# A helical minibinder against an Activator of Hsp90 ATPase homologue

An aspartate on one of the target's loops offers its negative charge to a tyrosine and a pair of arginines on the binder. The target is a bacterial (Pseudomonadota) Activator of Hsp90 ATPase homologue 1/2-like C-terminal domain-containing protein, and the binder is a 92-residue miniprotein. Every structure and binding effect here comes from computation, not from experiment.

Target sequence: MSSLLHSVKVRRLIKANRKRVFAAFSNAEALAQWFSPSVDIAIDVQVFEFVPKGQFRVRYTMPDGNQPIVGGVYEVIDEPNQIVFTWVWEAPDPHADIPTRVFVEFIDRGEETEVLLTHDKLPKEACERHIAGWESTFDRIVLYLSATEARP

Starting binder: SLFQELVRLMNKYVKARNQLFKFKKQGNSEGFRKQREYLLRLIRQIIRIIQQLLREMARSGDGDEDDEERRALENYLEELREIRRRIEAEQQ

Backbone model:
Amino acid sequence: MSSLLHSVKVRRLIKANRKRVFAAFSNAEALAQWFSPSVDIAIDVQVFEFVPKGQFRVRYTMPDGNQPIVGGVYEVIDEPNQIVFTWVWEAPDPHADIPTRVFVEFIDRGEETEVLLTHDKLPKEACERHIAGWESTFDRIVLYLSATEARP
Amino acid sequence: SLFQELVRLMNKYVKARNQLFKFKKQGNSEGFRKQREYLLRLIRQIIRIIQQLLREMARSGDGDEDDEERRALENYLEELREIRRRIEAEQQ
Repeated sequence: MSSLLHSVKVRRLIKANRKRVFAAFSNAEALAQWFSPSVDIAIDVQVFEFVPKGQFRVRYTMPDGNQPIVGGVYEVIDEPNQIVFTWVWEAPDPHADIPTRVFVEFIDRGEETEVLLTHDKLPKEACERHIAGWESTFDRIVLYLSATEARP
Repeated sequence: SLFQELVRLMNKYVKARNQLFKFKKQGNSEGFRKQREYLLRLIRQIIRIIQQLLREMARSGDGDEDDEERRALENYLEELREIRRRIEAEQQ
């Protein structure tokens, strides 16, 4: 029964319009600055084909030197409303080779954006890890966007 | 801005930590020691900037509009303090 698949949701209100928030997901250089669950994890965006059916692949470097890799395929890119992609860890990650799916919705709230992330097809044992990870990752995008708001 | 400086220093921190791992893997004890000292200095600088941002937010009175940014900064402060304690406890 531990293999039953679940869905988790994470939400964050971000003080930036949808164009800016969407751009943070659509740019490899931006992802390299915020797209990890901890300040202590390095990000290496190895593949980033931001088009329908395009692939992405991200290698993280953990403080202990371990380098887990996640990759996937963009299934939907509906700018500025939604991005849908698969999310599959590579071996030897404990949850390797389990095909999961992430839905990111960008809901217009005036000068702000409500970002709703749904991570589907997760094993039950992975749910708490992924909720915690996405919430921490959202802390990073909030600060990233605050830092870039005034750039000419 | 202080947010830009924060992000810049966090990026420096991550690069420095990666270099620390490389020195450890190479068995370079002197490089490791110096790099660890540098990491601790970066952590202290980042903590100071976060504290200044939090003080400025409290002074401006923009509480409701600042809630998500303040929460993110508070979470980062707690995380960095834990990282600092871990690095200090692993002295060699």

That aspartate is Asp40. The binder's first and third helices lie across its loop and along the target helix bearing Asp139, Leu143 and Ala147. Each step makes one or more replacements in the parent, the best design so far, and is compared with it.

## The loops around Asp40 and Asp64

What does F21Q do, far along the binder's first helix? Predicted binding is essentially unchanged. Phe21 rests against the target's Asp64 and Gly65, whereas glutamine hydrogen-bonds to the backbone of Asp64. This loop appears to accept either a ring or a polar partner, and the parent keeps its phenylalanine.

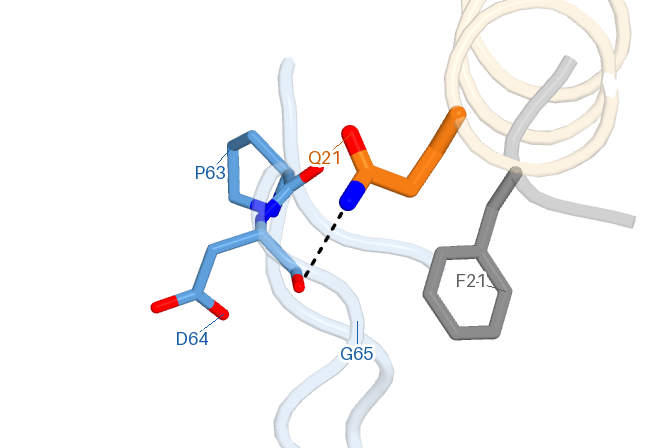
F21Q beside the target's Pro63, Asp64 and Gly65, with the old side chain gray, the new one orange and target residues blue. Only one of the repeated predictions is pictured each time, with dashes for its possible hydrogen bonds; the text goes by what most predictions agree on, which may be fewer bonds.

And F3S+E79Q, which alters both contacting helices? Computed binding goes down sharply. In the parent, Phe3 covers the target's Leu143, Ser146 and Ala147, while Glu79 hydrogen-bonds to Ser38 and the backbone of Val39. The variant cannot be placed reliably, so its contacts are unknown. Losing the ring, the charge or both could be responsible.

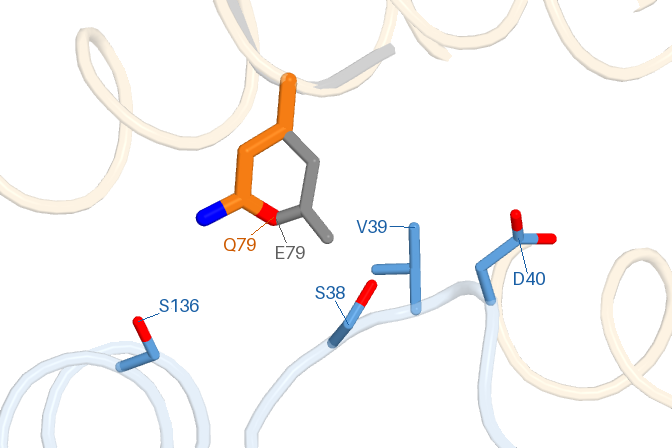
E79Q with the target's Ser38, Val39, Asp40 and Ser136.

Is there room on the third helix for L80Y? Predicted binding stays about level. Leu80 only grazes the target's Val39, and tyrosine settles against it. The binder's Met10 and Tyr76 gain contacts with Arg140, but its Glu79 loses the hydrogen bonds to Ser38 and Val39. Gains and losses may cancel, and the parent stands.

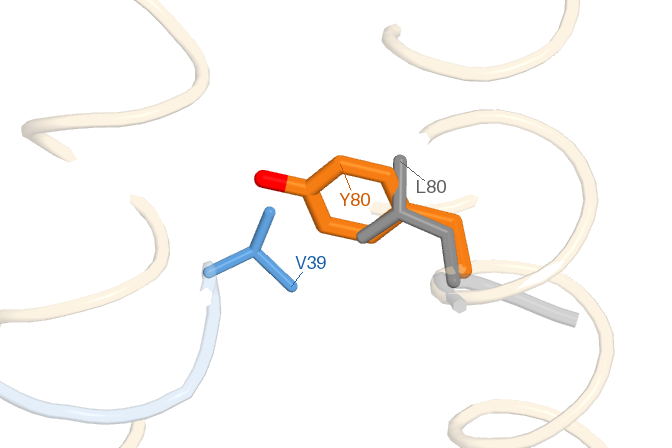
L80Y next to the target's Val39.

## The third helix at Asp139 and Asp40

What follows from N75K+I83N? Predicted binding is greatly reduced. Asn75 hydrogen-bonds to the target's Asp139; lysine makes a salt bridge there and also bonds to Ser136. Asn83 still touches Asp40, as isoleucine does, but the binder's Glu79 loses its bond to the Val39 backbone. Despite new contacts elsewhere, the pair is dropped. Asparagine's weak helix preference may contribute, though the two effects cannot be separated.

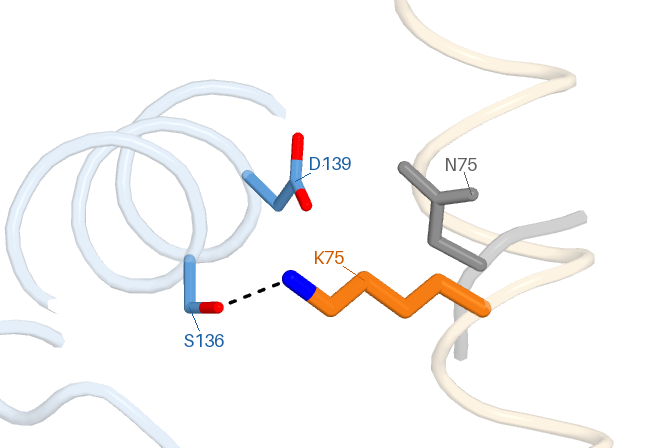
N75K with the target's Ser136 and Asp139.

## The strand edge at Ala42 and Thr61

How does N18V, on the first helix, fare? Computed binding goes up, and this design becomes the parent. Asparagine and valine both just brush the target's Ala42 and Thr61, so the contacts do not explain the gain. Perhaps a compact nonpolar group is easier to shield from water here than an amide.

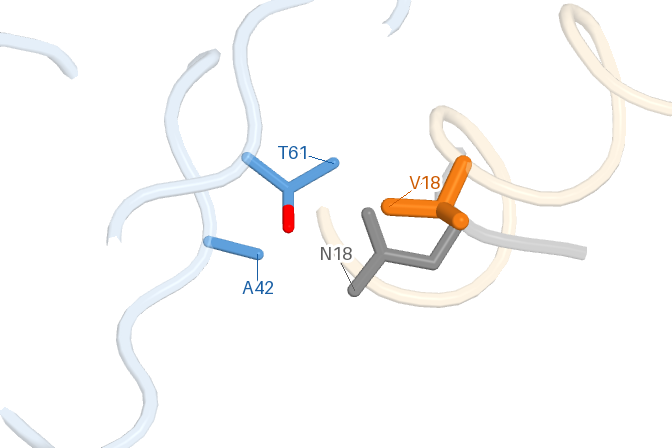
N18V near the target's Ala42 and Thr61.

Now what if both flanking positions shrink, with V14A+F21V? Predicted binding hardly moves. Residue 14 keeps the target's Ala42 but gives up Ile41, and residue 21 keeps Gly65 but gives up Asp64. Meanwhile the binder's Val18 meets Thr61, and its Met10 and Asn11 reach Arg140, possibly compensating. Neither replacement is carried forward.

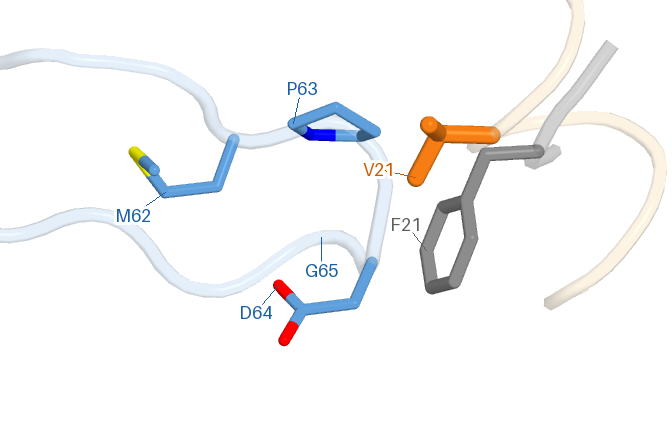
F21V with the target's Met62, Pro63, Asp64 and Gly65.

## The margins of Leu143 and Val39

What about a ring early in the first helix, L6F? Predicted binding is reduced. Leu6 only skims the target's Leu143, and phenylalanine makes fuller contact. That alone does not explain a loss; the ring may fit poorly among the binder's own side chains.

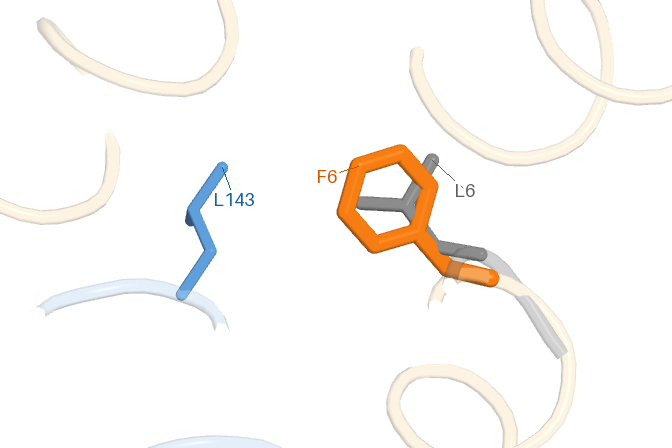
L6F beside the target's Leu143.

Does a change of shape alone, I83L, matter on the third helix? Computed binding goes down. Leucine keeps isoleucine's contact with the target's Asp40 and adds Val39, while the binder's Gln4 gains a bond to the Ala147 backbone. These contacts offer no reason for the decline, though isoleucine's branching may fit the spot better.

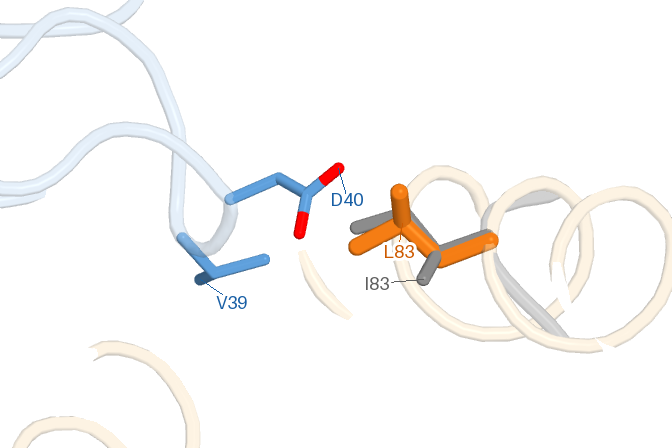
I83L with the target's Val39 and Asp40.

What happens when position 6 turns polar, with L6N? Here too, predicted binding is reduced. Asparagine makes no lasting contact with the target. Farther off, the binder's Arg17 no longer lies against Asp40 and Pro63, nor its Glu79 against Val39. Since a ring also costs something here, leucine probably helps hold the binder's helices in position.

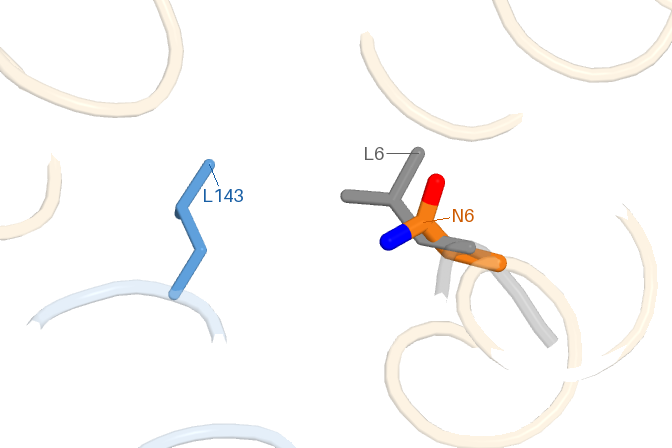
L6N near the target's Leu143.

And L80F, the earlier tyrosine without its hydroxyl? Computed binding goes down. Phenylalanine presses on the target's Val39, which leucine hardly reaches, but the binder's Arg17 loses its Asp40 salt bridge and its contact with Pro63. That loss may outweigh the added surface. Tyrosine was neutral, though in a different parent, so rings are not uniformly harmful here.

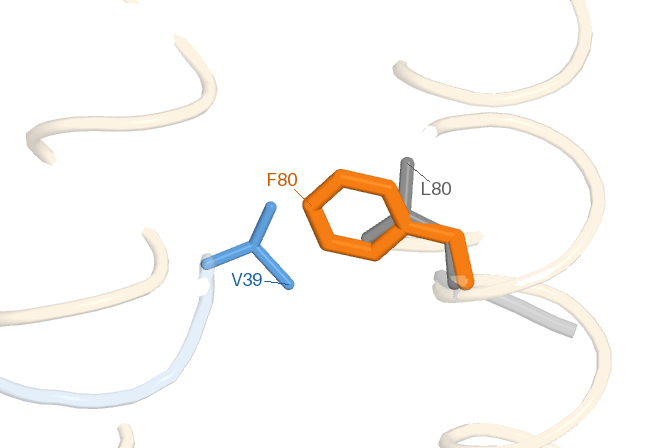
L80F next to the target's Val39.

## The outer contacts at Ala147, Ser38 and Thr61

Where does Q4D+E79V lead? To a steep fall in computed binding. On the first helix, Asp4 touches the target's Ala147 just as glutamine does. On the third, valine scarcely reaches Ser38 and cannot make glutamate's hydrogen bonds to Ser38 and the Val39 backbone, although the binder's Val14 now meets Val39. Both steps that remove Glu79 fare badly, which suggests it matters, but neither changes it alone.

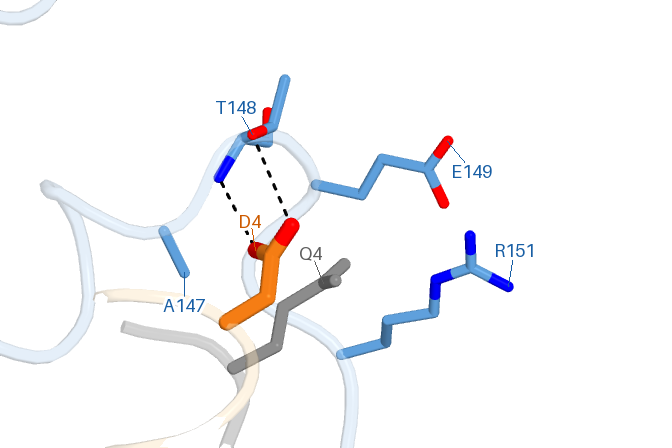
Q4D with the target's Ala147, Thr148, Glu149 and Arg151.

What does much more bulk do at the strand edge, with V18W? Predicted binding is reduced. Tryptophan leans on the target's Thr61, which valine only brushes. The binder's Gln4 gains a bond to the Ala147 backbone, but its Arg17 slips from Asp40 and Pro63, and its Glu68 from Leu13. The indole may nudge the binder out of place; among the three residues seen here, small and nonpolar does best.

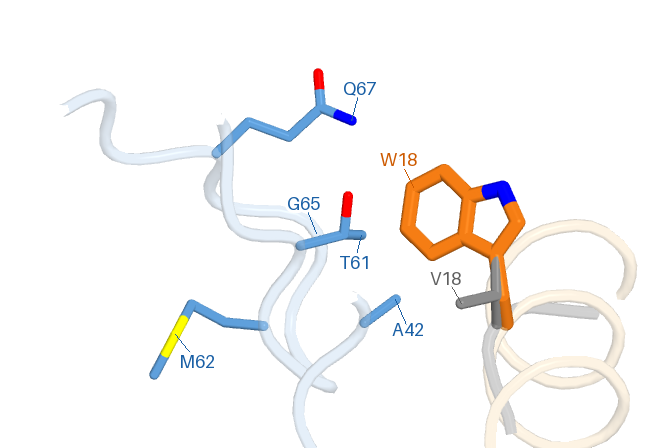
V18W with the target's Ala42, Thr61, Met62, Gly65 and Gln67.

## The Leu143 patch and its surroundings

How does the first helix respond to F3G+R17K? Computed binding goes down a long way. Glycine retains only a faint touch on the target's Ala147, leaving Phe3's contacts with Leu143 and Ser146 unmade. Lysine preserves the Asp40 salt bridge but not arginine's close fit against Asp40 and Pro63. The missing ring is a plausible cause, as in the serine variant, but is never tested alone.

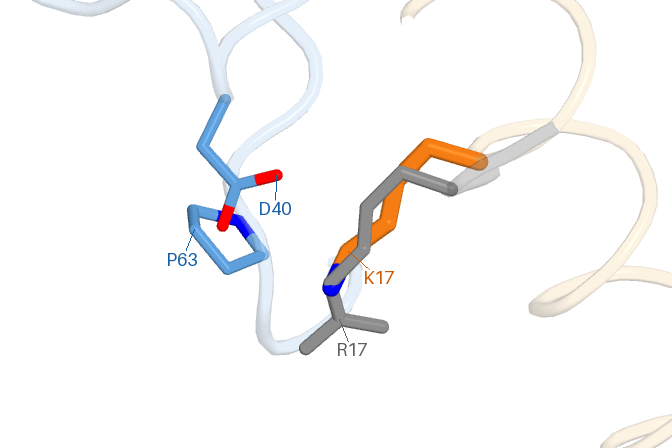
R17K with the target's Asp40 and Pro63.

What of L73F, on the third helix facing the same patch? Predicted binding is severely reduced. Phenylalanine keeps leucine's contact with the target's Leu143 and adds Ser146, but the neighbouring binder residue Ala72 loses Leu143. The ring probably props apart surfaces that otherwise fit closely.

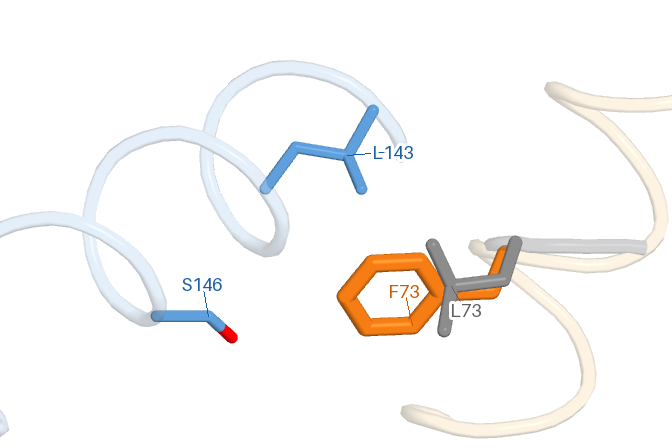
L73F against the target's Leu143 and Ser146.

One turn along, what does Y76D bring? A large drop in computed binding. Tyr76 spans the target's Val39, Arg140 and Leu143, linking loop and helix. With aspartate, the binder shifts: Asp76 hydrogen-bonds to the target's Ser3 and Leu4 backbone instead, and contacts made by the binder's Arg17 and Glu68 are lost. A short charged group apparently cannot stand in for the broad ring, even near an arginine.

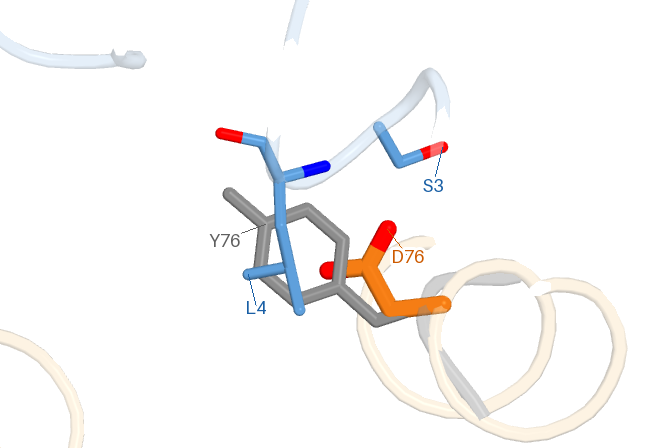
Y76D with the target's Ser3 and Leu4, the old binder laid onto the new pose.

And what comes of V7H+E68S, one replacement on each contacting helix? Predicted binding is improved, and both are kept. Val7 touches only the target's Ala147; histidine also reaches Tyr144 and hydrogen-bonds to Gln33. Glu68 contacts the target's Arg12 and Leu13, with a salt bridge to the former; serine instead bonds to the Leu13 backbone and meets Val142. The binder's Asn11 also gains a bond to Gln33, and its Arg71 a salt bridge with Glu135. This wider polar network may explain the gain, but neither replacement can claim it alone.

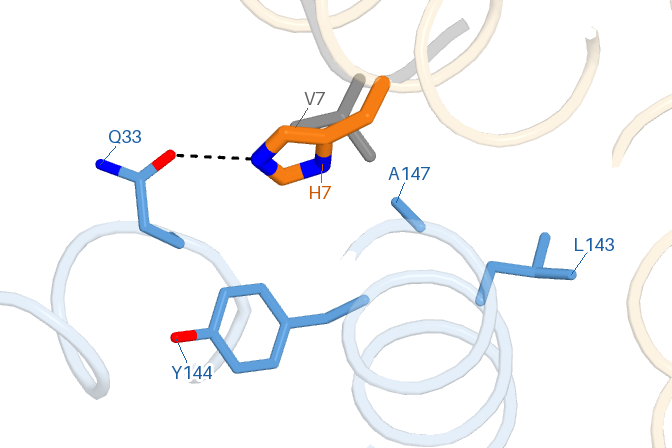
V7H with the target's Gln33, Leu143, Tyr144 and Ala147.

## The whole interface

The best design is V7H+N18V+E68S. Its predicted binding is greatly improved over the start, and its interface is modelled with confidence.

Final binder: SLFQELHRLMNKYVKARVQLFKFKKQGNSEGFRKQREYLLRLIRQIIRIIQQLLREMARSGDGDEDDSERRALENYLEELREIRRRIEAEQQ

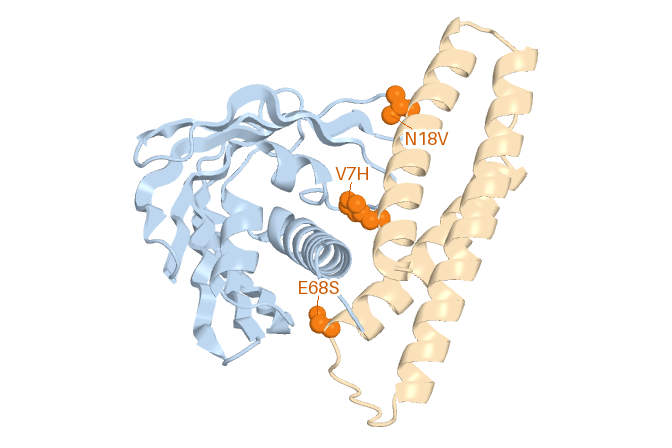
The final complex, with the target pale blue, the binder pale orange and side chains that differ from the start as orange spheres.

So what does this target want? The predictions favor a closely fitted nonpolar cover over its Leu143, made by the binder's Phe3, Ala72, Leu73 and Tyr76. The evidence is most direct for leucine at 73 and for tyrosine, which also reaches Val39, at 76.

At the target's Ser38 to Asp40 loop, they favor polar partners: the binder's Arg17 and Tyr13 for Asp40, and Glu79 for Ser38 and the Val39 backbone. Support for Arg17 and Glu79, as for Phe3, is indirect, and Tyr13 is untested. At the edges, they favor a small nonpolar residue at binder position 18, histidine at 7 together with serine at 68, and keeping Leu6 and Ile83. Position 21 appears tolerant.

The predictions argue against aspartate at 76 and against added bulk at 6, 18 and 73. Here a bigger side chain often touches more of the target while predicted binding falls, in several cases as established contacts are lost.